Design review of a minibinder against a DUF4738 domain protein from Hoylesella marshii

The surface covered by the binder consisted of the face of several target strands and a neighbouring loop. The strands presented small and nonpolar side chains, an aromatic ring and a few basic groups, while the loop carried acidic and hydroxyl side chains. The target was a DUF4738 domain-containing protein from Hoylesella marshii, possibly only one domain of it, and the binder was a 65-residue miniprotein. All structures, and all verdicts on whether a replacement strengthened, weakened or preserved binding, came from computation rather than measurement.

Target sequence: MKHYLSICLTVLAVFTTVSCSEKKNTGDIIAVKPVEKVPDVPRKMGDNAQERTVEWGGNTYRISVSRHADGSLPRVEDESHRPYLDNKITLMIIRSDGSKFFDRTFTKADFNSCLNAHFQAHGALLGIVFTRVKGDVLVFAASVGSPDITSDEYMPLTLTLSRTGNVSITRDSQLDSSPTQQENEEDGV

Starting binder: MSRRKVQSYYDDNGKLVQAWFIRLDGELMLAVKHNGIVLFEPLDESDKDLDYEEIYDLTEEVISQ

Predicted complex (target, then binder):
């Protein structure tokens, strides 16, 4: 005889197989129960630091980027609605004589104008990485996306820094026109 | 090529590594996601012809920086 509760791979409930079968006809009342027990501790994404030396305008610069989770930021969540701490990223650029050319800490809010509503609400600041010198600007690639380490959902963005320290953040139109995320994300996988 | 997935494997610690060729601001890049961090490394245009193992080696270099 099967003992029912063992099947309790109760995991069943986790499969949401039940939920998916039903079409949530009653979207109004259902919010009652089990969901109330959201995990009390948000997950933390790992810290990261990168450093590079670049030649720009005939001078050598050291570019330092560090990411740290910050509990004071609005929480973010993955595709399963699991909560995470969001990150801050500090970009520091030091001249060869040791003086600072640039020192700023970014959060997701600095990118909001380039994000859709979904990533504004739920995405995490994932990275800022130096990519190249382009004349009088330094070019960085930035990303905001799912905090789930297995997800491939993220929006790449361009961040440029001028010789006077002005930051410009833009969404690349080529990426914007691409359905790549749709092709790789079969039904929200 | 706006975004093409070129790597998906688990490292020695069981953590997923994913990589894409993407074009950002007109430049070909290798985007690498590992441990919730997305890194970008500029590529030469000829790198789009690399085979799987060559791209795997690049991906590992990006992670290990």
């Amino acid at each position: 005889m099967k003992h029912y509760l063992s099947i309790c791979l109760t995991v069943l409930a986790v499969f949401t197989t039940v939920s998916c079968s039903e079409k949530k006809n009653t979207g109004d009342i259902i919010a009652v129960k089990p969901v109330e027990k959201v995990p009390d501790v948000p997950r933390k994404m790992g810290d990261n630091a990168q450093e590079r030396t670049v030649e720009w305008g005939g001078n050598t610069y050291r570019i330092s980027v560090s990411r740290h989770a910050d509990g004071s930021l609005p929480r973010v969540e993955d595709e399963s609605h699991r909560p995470y701490l969001d990150n801050k990223i500090t970009l520091m650029i030091i001249r060869s004589d040791g003086s600072k050319f640039f020192d700023r800490t970014f959060t997701k809010a600095d990118f909001n104008s380039c994000l859709n509503a979904h990533f504004q609400a739920h995405g995490a600041l994932l990275g800022i990485v130096f990519t190249r010198v382009k004349g009088d600007v330094l070019v960085f690639a930035a990303s905001v996306g799912s905090p789930d380490i297995t997800s491939d959902e993220y929006m790449p963005l361009t961040l440029t820094l001028s010789r006077t320290g002005n930051v410009s953040i833009t969404r690349d139109s080529q990426l914007d026109s691409s359905p790549t995320q749709q092709e790789n994300e079969e039904d929200g996988v | 090529m706006s975004r093409r997935k070129v790597q998906s494997y688990y490292d020695d610690n069981g953590k997923l590594v994913q990589a894409w060729f993407i074009r950002l601001d007109g430049e070909l890049m290798l985007a690498v996601k590992h441990n919730g961090i997305v890194l970008f490394e500029p590529l030469d245009e000829s790198d789009k012809d690399l085979d799987y193992e060559e791209i795997y080696d690049l991906t590992e270099e990006v992670i290990s920086q």

In the starting model, three binder strands lay against the target, reaching from Thr131 and Arg132, across Ala141, Pro156 and Tyr154, to the loop that runs through Asp148 to Asp152. Each step made one replacement in the current lead, meaning the best design so far, and was compared with it.

1. M1S replaced the binder's N-terminal methionine, which had no consistent contact with the target. Predicted affinity was essentially flat, and the starting design remained the current lead. Ser1 only grazed target Gln174 and Asp176, and elsewhere binder Asp25 picked up a contact with target Thr158. The chain end probably contributed too little for its side chain to matter.

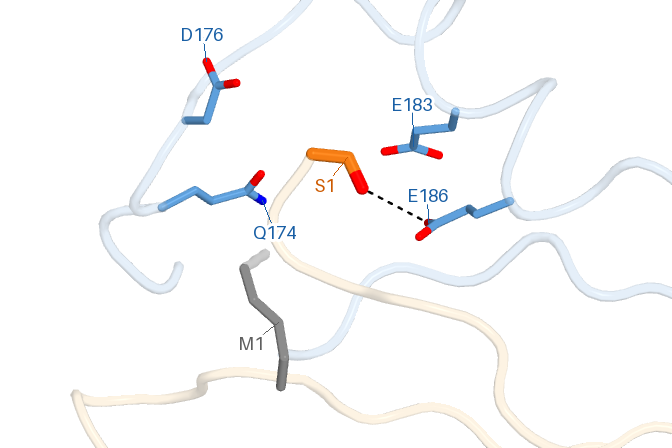
M1S near target Gln174 and Asp176, with the old binder laid onto the new pose, the old side chain in gray, the new one in orange and target residues in blue. Here and below, any dashes link polar atoms that lie close in one sampled model; only those that persist from model to model count as bonds in the text.

2. Q18M changed a glutamine on the binder's second strand that had lightly brushed target Ile149, Thr150, Ser151 and Asp152. The variant was predicted to be a stronger binder and became the current lead. Met18 settled against Thr150 and Asp152, and binder Asp25 again gained contact with target Thr158. A flexible, nonpolar side chain probably fitted the carbon atoms of this loop better than an amide that had found no hydrogen-bond partner there.

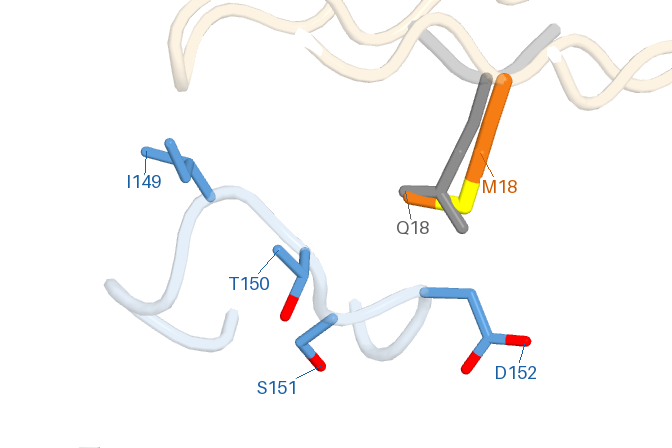
Q18M beside target Ile149, Thr150, Ser151 and Asp152.

3. R3M replaced a binder arginine near the N-terminus that had hydrogen-bonded to the backbone of target Asp152 and Tyr154 and rested against the tyrosine. The predicted outcome for target engagement was a loss, so the replacement was dropped. Met3 lay against Tyr154 and Pro156, and binder Ser2 reached target Leu175, but the hydrogen bonds were gone. The added nonpolar contact apparently could not make up for the arginine's polar bonds.

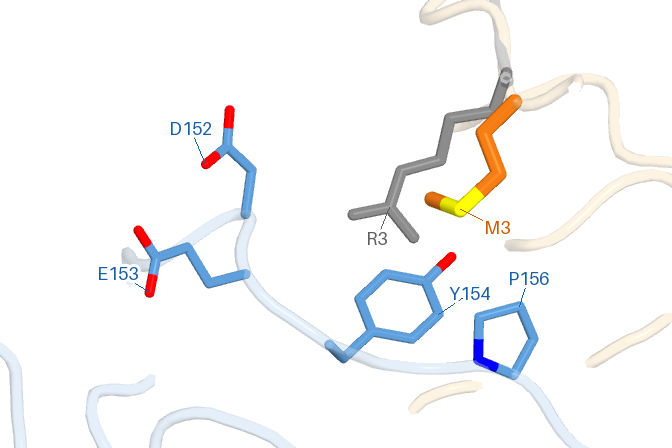
R3M with target Asp152, Glu153, Tyr154 and Pro156.

4. K33L changed a lysine on the binder's third strand that had hydrogen-bonded to the backbone of target Asp148 and Ser151 while lying against Ile149. The replacement appeared to hurt predicted binding badly and was not kept. The variant could not be placed reliably on the target, so its contacts were unknown. Leucine has no amino group to offer backbone carbonyls, which suggested that the lysine had been an anchor for this loop.

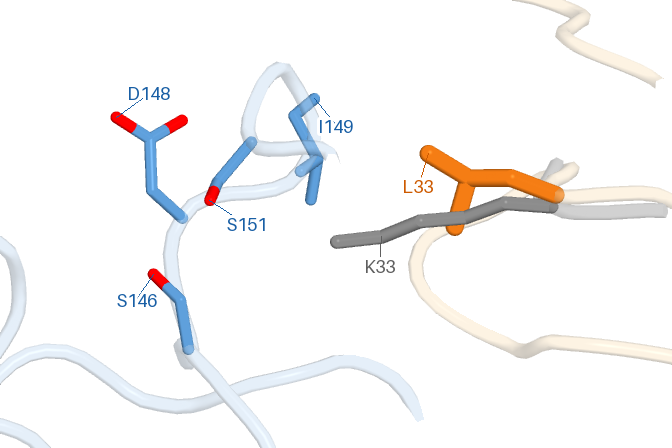
K33L, laid onto the earlier design's pose, with target Ser146, Asp148, Ile149 and Ser151.

5. A31L enlarged an alanine on the same binder strand that had been in marginal contact with target Tyr154. With this replacement, predicted binding dropped steeply, and the current lead was unchanged. Again no trustworthy arrangement of the complex emerged. One plausible reading was that the methyl group occupied a tight space, where leucine would crowd the tyrosine or the binder's own side chains.

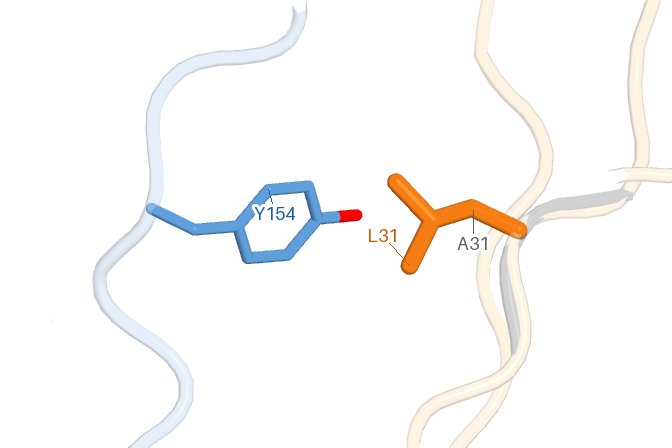
A31L, laid onto the earlier design's pose, next to target Tyr154.

6. R4S replaced an arginine on the binder's first strand that had held no lasting contact with the target. Predicted affinity was sharply down, and the replacement was rejected. The model gave no dependable pose for the variant, and the interface contacts did not explain the loss. Arg4 may have supported the binder's own fold or the placement of its neighbour Arg3, but that remained conjecture.

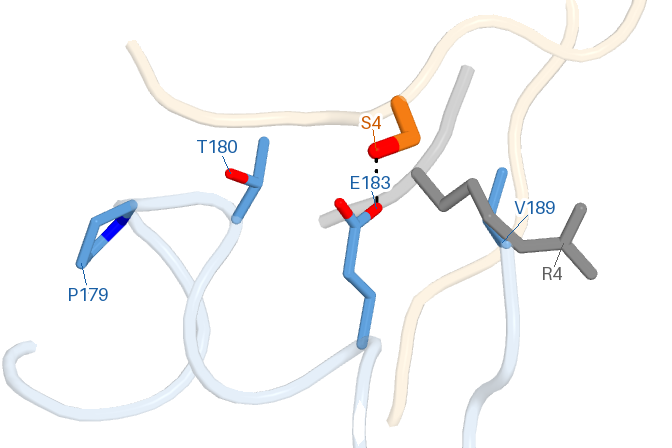
R4S with target Pro179, Thr180, Glu183 and Val189.

7. E27D shortened a glutamate on the binder's third strand that had lain against target Arg132 and formed a salt bridge with it. The variant was predicted to bind about as well as the current lead, which was retained. Asp27 kept both interactions, although binder Asp25 lost its own salt bridge to Arg132 and its contact with target Thr158. The long, mobile arginine could probably reach a carboxylate on either length of side chain.

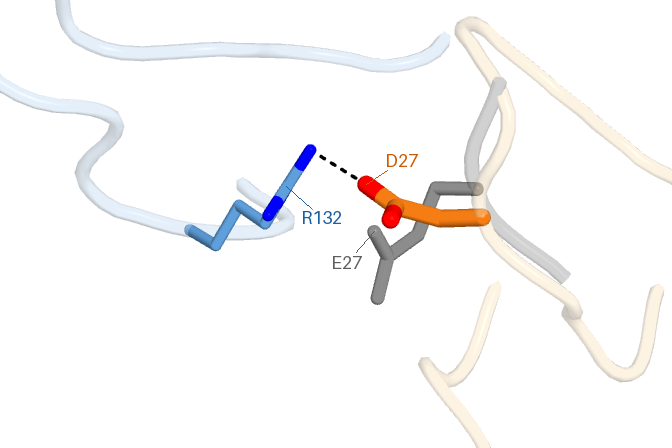
E27D facing target Arg132.

8. I22L exchanged an isoleucine on the binder's second strand, which had rested on target Pro156, for its isomer. The predicted effect on engagement was a large improvement, and the variant, carrying Q18M and I22L, became the current lead. Leu22 no longer leaned on Pro156 and made only faint contact with target Tyr154, so the contacts did not account for the gain. Moving the branch point away from the backbone may have let the surrounding side chains fit together more comfortably.

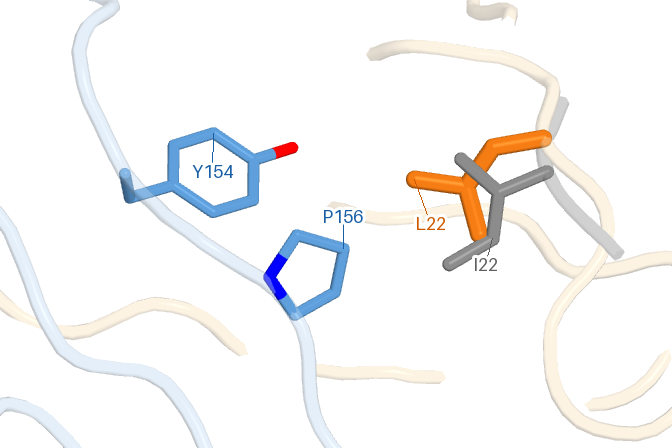
I22L near target Tyr154 and Pro156.

9. R3I placed a branched hydrophobic residue at binder position 3, where arginine was still hydrogen-bonded to the backbone of target Asp152 and Tyr154 and in contact with the tyrosine. This seemed to damage predicted binding severely, and it was discarded. Ile3 touched target Leu175 instead, and binder Val38 lost its contact with Tyr154. Methionine and isoleucine both gave up the hydrogen bonds, the likeliest shared cause of their losses. Isoleucine also left the tyrosine, which may explain its larger penalty.

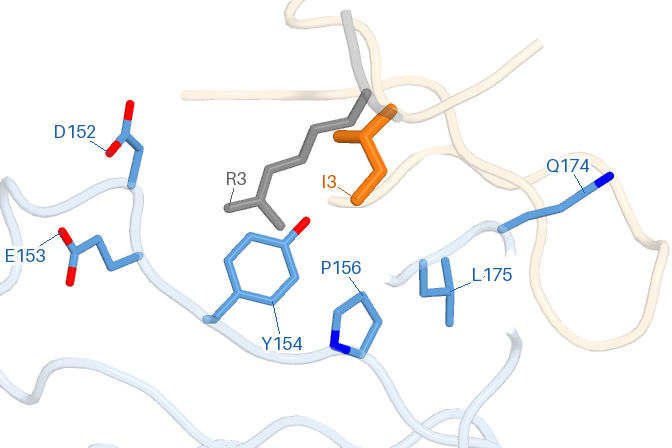
R3I with target Asp152, Tyr154, Pro156 and Leu175.

10. V38I added one carbon to a valine on the binder's fourth strand that had sat against target Tyr154. Predicted binding rose, and V38I joined Q18M and I22L in the current lead. Ile38 contacted the same tyrosine and gained no new partner. The slightly larger side chain probably filled the space beside the ring more completely, while keeping the beta-branching that suits a strand.

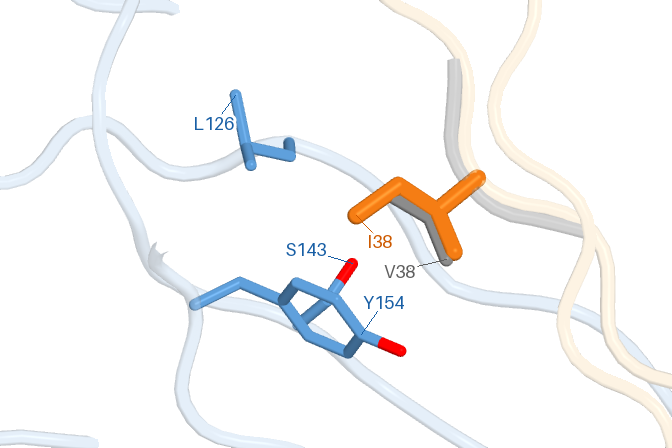
V38I, with the old binder laid onto the new pose, near target Leu126, Ser143 and Tyr154.

11. L16T put a smaller, polar residue on the binder's second strand, where leucine had leaned on target Thr150. Predicted affinity was far lower, and the current lead stood. Thr16 still touched Thr150 and added a hydrogen bond to the backbone of target Ile149, but the binder shifted on the target. Binder Leu22 came against target Pro156, and the backbone of binder Asp25 bonded to target Arg132. These additions evidently did not compensate, perhaps because leucine's nonpolar bulk had kept the loop in a better register.

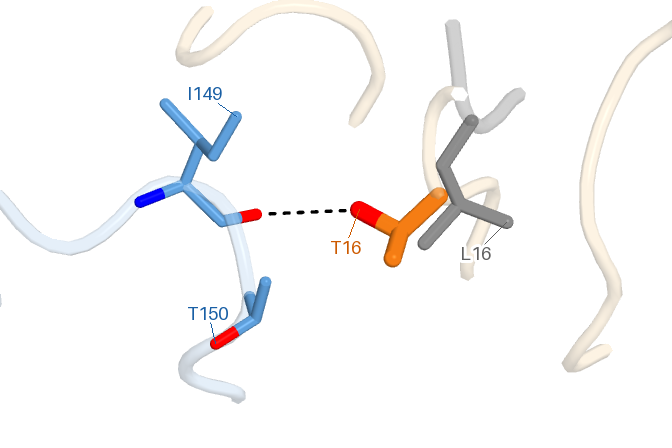
L16T beside target Ile149 and Thr150.

12. Y10W enlarged an aromatic residue on the binder's first strand that had no regular partner on the target. The variant was predicted to be an equally effective binder and was not adopted. Trp10 found no stable partner either, so the larger ring probably had nothing to add to the interface.

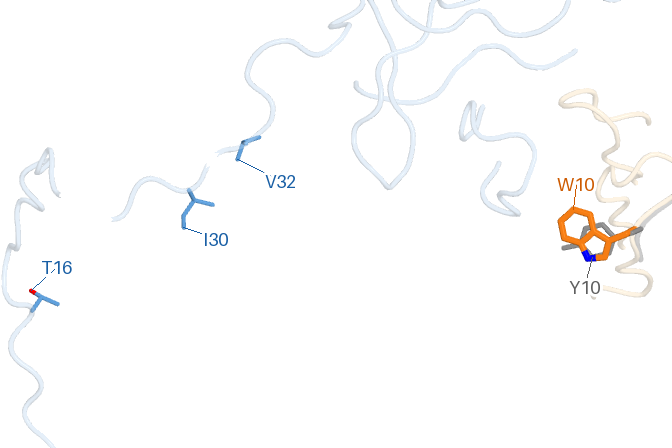
Y10W with target Thr16, Ile30 and Val32.

13. M29E introduced a charge on the binder's third strand, where methionine had lain against target Thr131. The predicted result for engagement was a large loss, and methionine was kept. Glu29 formed a salt bridge with target Arg132 in place of the Thr131 contact, and the pose moved. Binder Leu24 came away from target Pro156 and Leu157, and binder Asp25 from target Thr158. The likely cost was nonpolar packing, traded for another acid near an arginine that the binder already engaged.

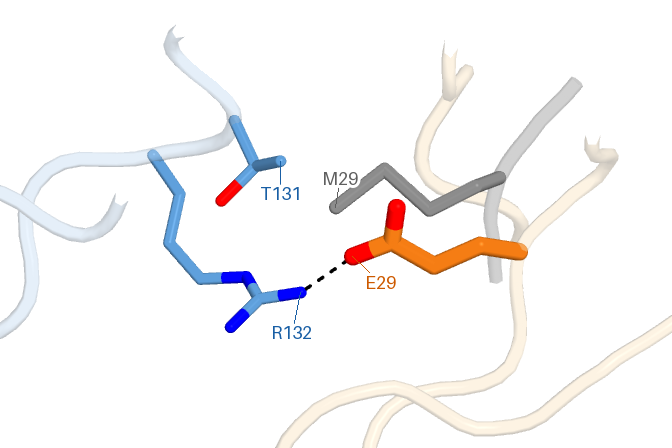
M29E near target Thr131 and Arg132.

14. D57G removed the side chain of an aspartate in the binder's second helix that had made no sustained target contact. It appeared neutral for predicted binding, leaving the current lead in place. Gly57 also stayed clear of the target. Glycine tends to destabilize helices, but any such cost did not show in this comparison.

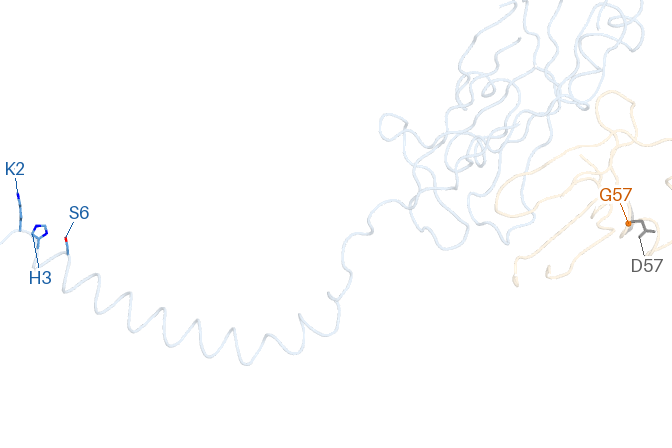
D57G with target Lys2, His3 and Ser6.

15. E54H replaced a glutamate in the same binder helix, likewise without a steady partner on the target. Predicted binding stayed level, and the replacement was not carried forward. His54 formed no persistent contact, suggesting that the charge at this position mattered little to the interface.

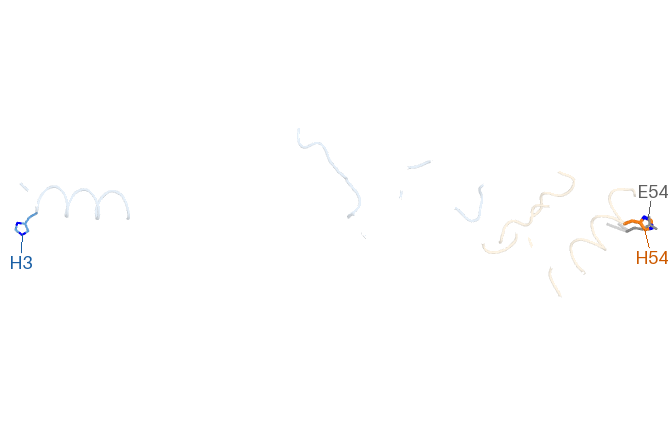
E54H with target His3.

16. Y52L exchanged a tyrosine in that binder helix, which had not consistently met the target, for leucine. Predicted affinity was about flat, and the current lead was retained. Leu52 remained out of the interface, in keeping with a helix that seemed to play little direct part in recognition.

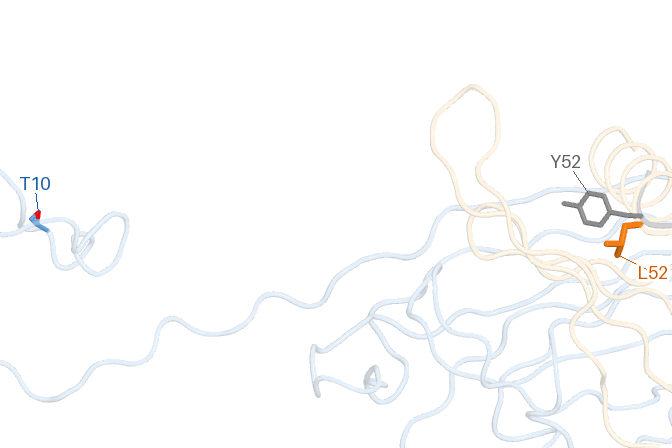
Y52L with target Thr10.

The best design was the one produced at step 10, carrying Q18M, I22L and V38I. It was predicted to bind far better than the starting design, and its interface was modelled with confidence.

Final binder: MSRRKVQSYYDDNGKLVMAWFLRLDGELMLAVKHNGIILFEPLDESDKDLDYEEIYDLTEEVISQ

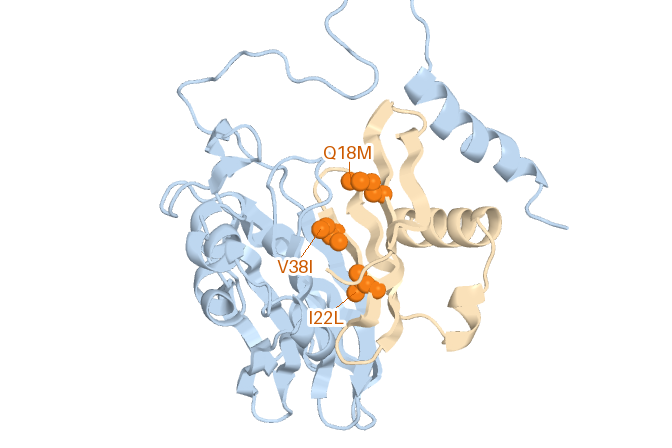
The whole final complex, with the target in pale blue, the binder in pale orange and the side chains that differ from the start as orange spheres.

The predictions favored a binder that held the target's Asp148 to Tyr154 stretch through its backbone. Binder Arg3 and Lys33 supplied those hydrogen bonds, and every nonpolar replacement tried at either position lowered predicted binding. Around them the models preferred closely fitted nonpolar side chains: binder Leu16 and Met18 on target Thr150, Ile38 on target Tyr154, and the small Ala31 beside that ring. Leucine was strongly preferred to isoleucine at binder position 22, for reasons the contacts left open.

On the target's strands, the predictions favored nonpolar Met29 against Thr131 and accepted either acid at binder position 27 opposite Arg132. In the final model, binder Leu24 and Phe40 also covered target Ala141 and Pro156, binder Asp25 paired with target Arg132 and Lys134, and binder Lys5 paired with target Asp152, although none of these positions was varied. The changes to avoid, according to the predictions, were removing the backbone anchors, putting a bulky leucine at binder position 31, and trading the packing at positions 16 or 29 for a hydrogen bond or salt bridge. Binder Arg4 was also best left in place despite its lack of steady target contact, while the replacements at positions 1, 10, 52, 54 and 57 offered no predicted advantage.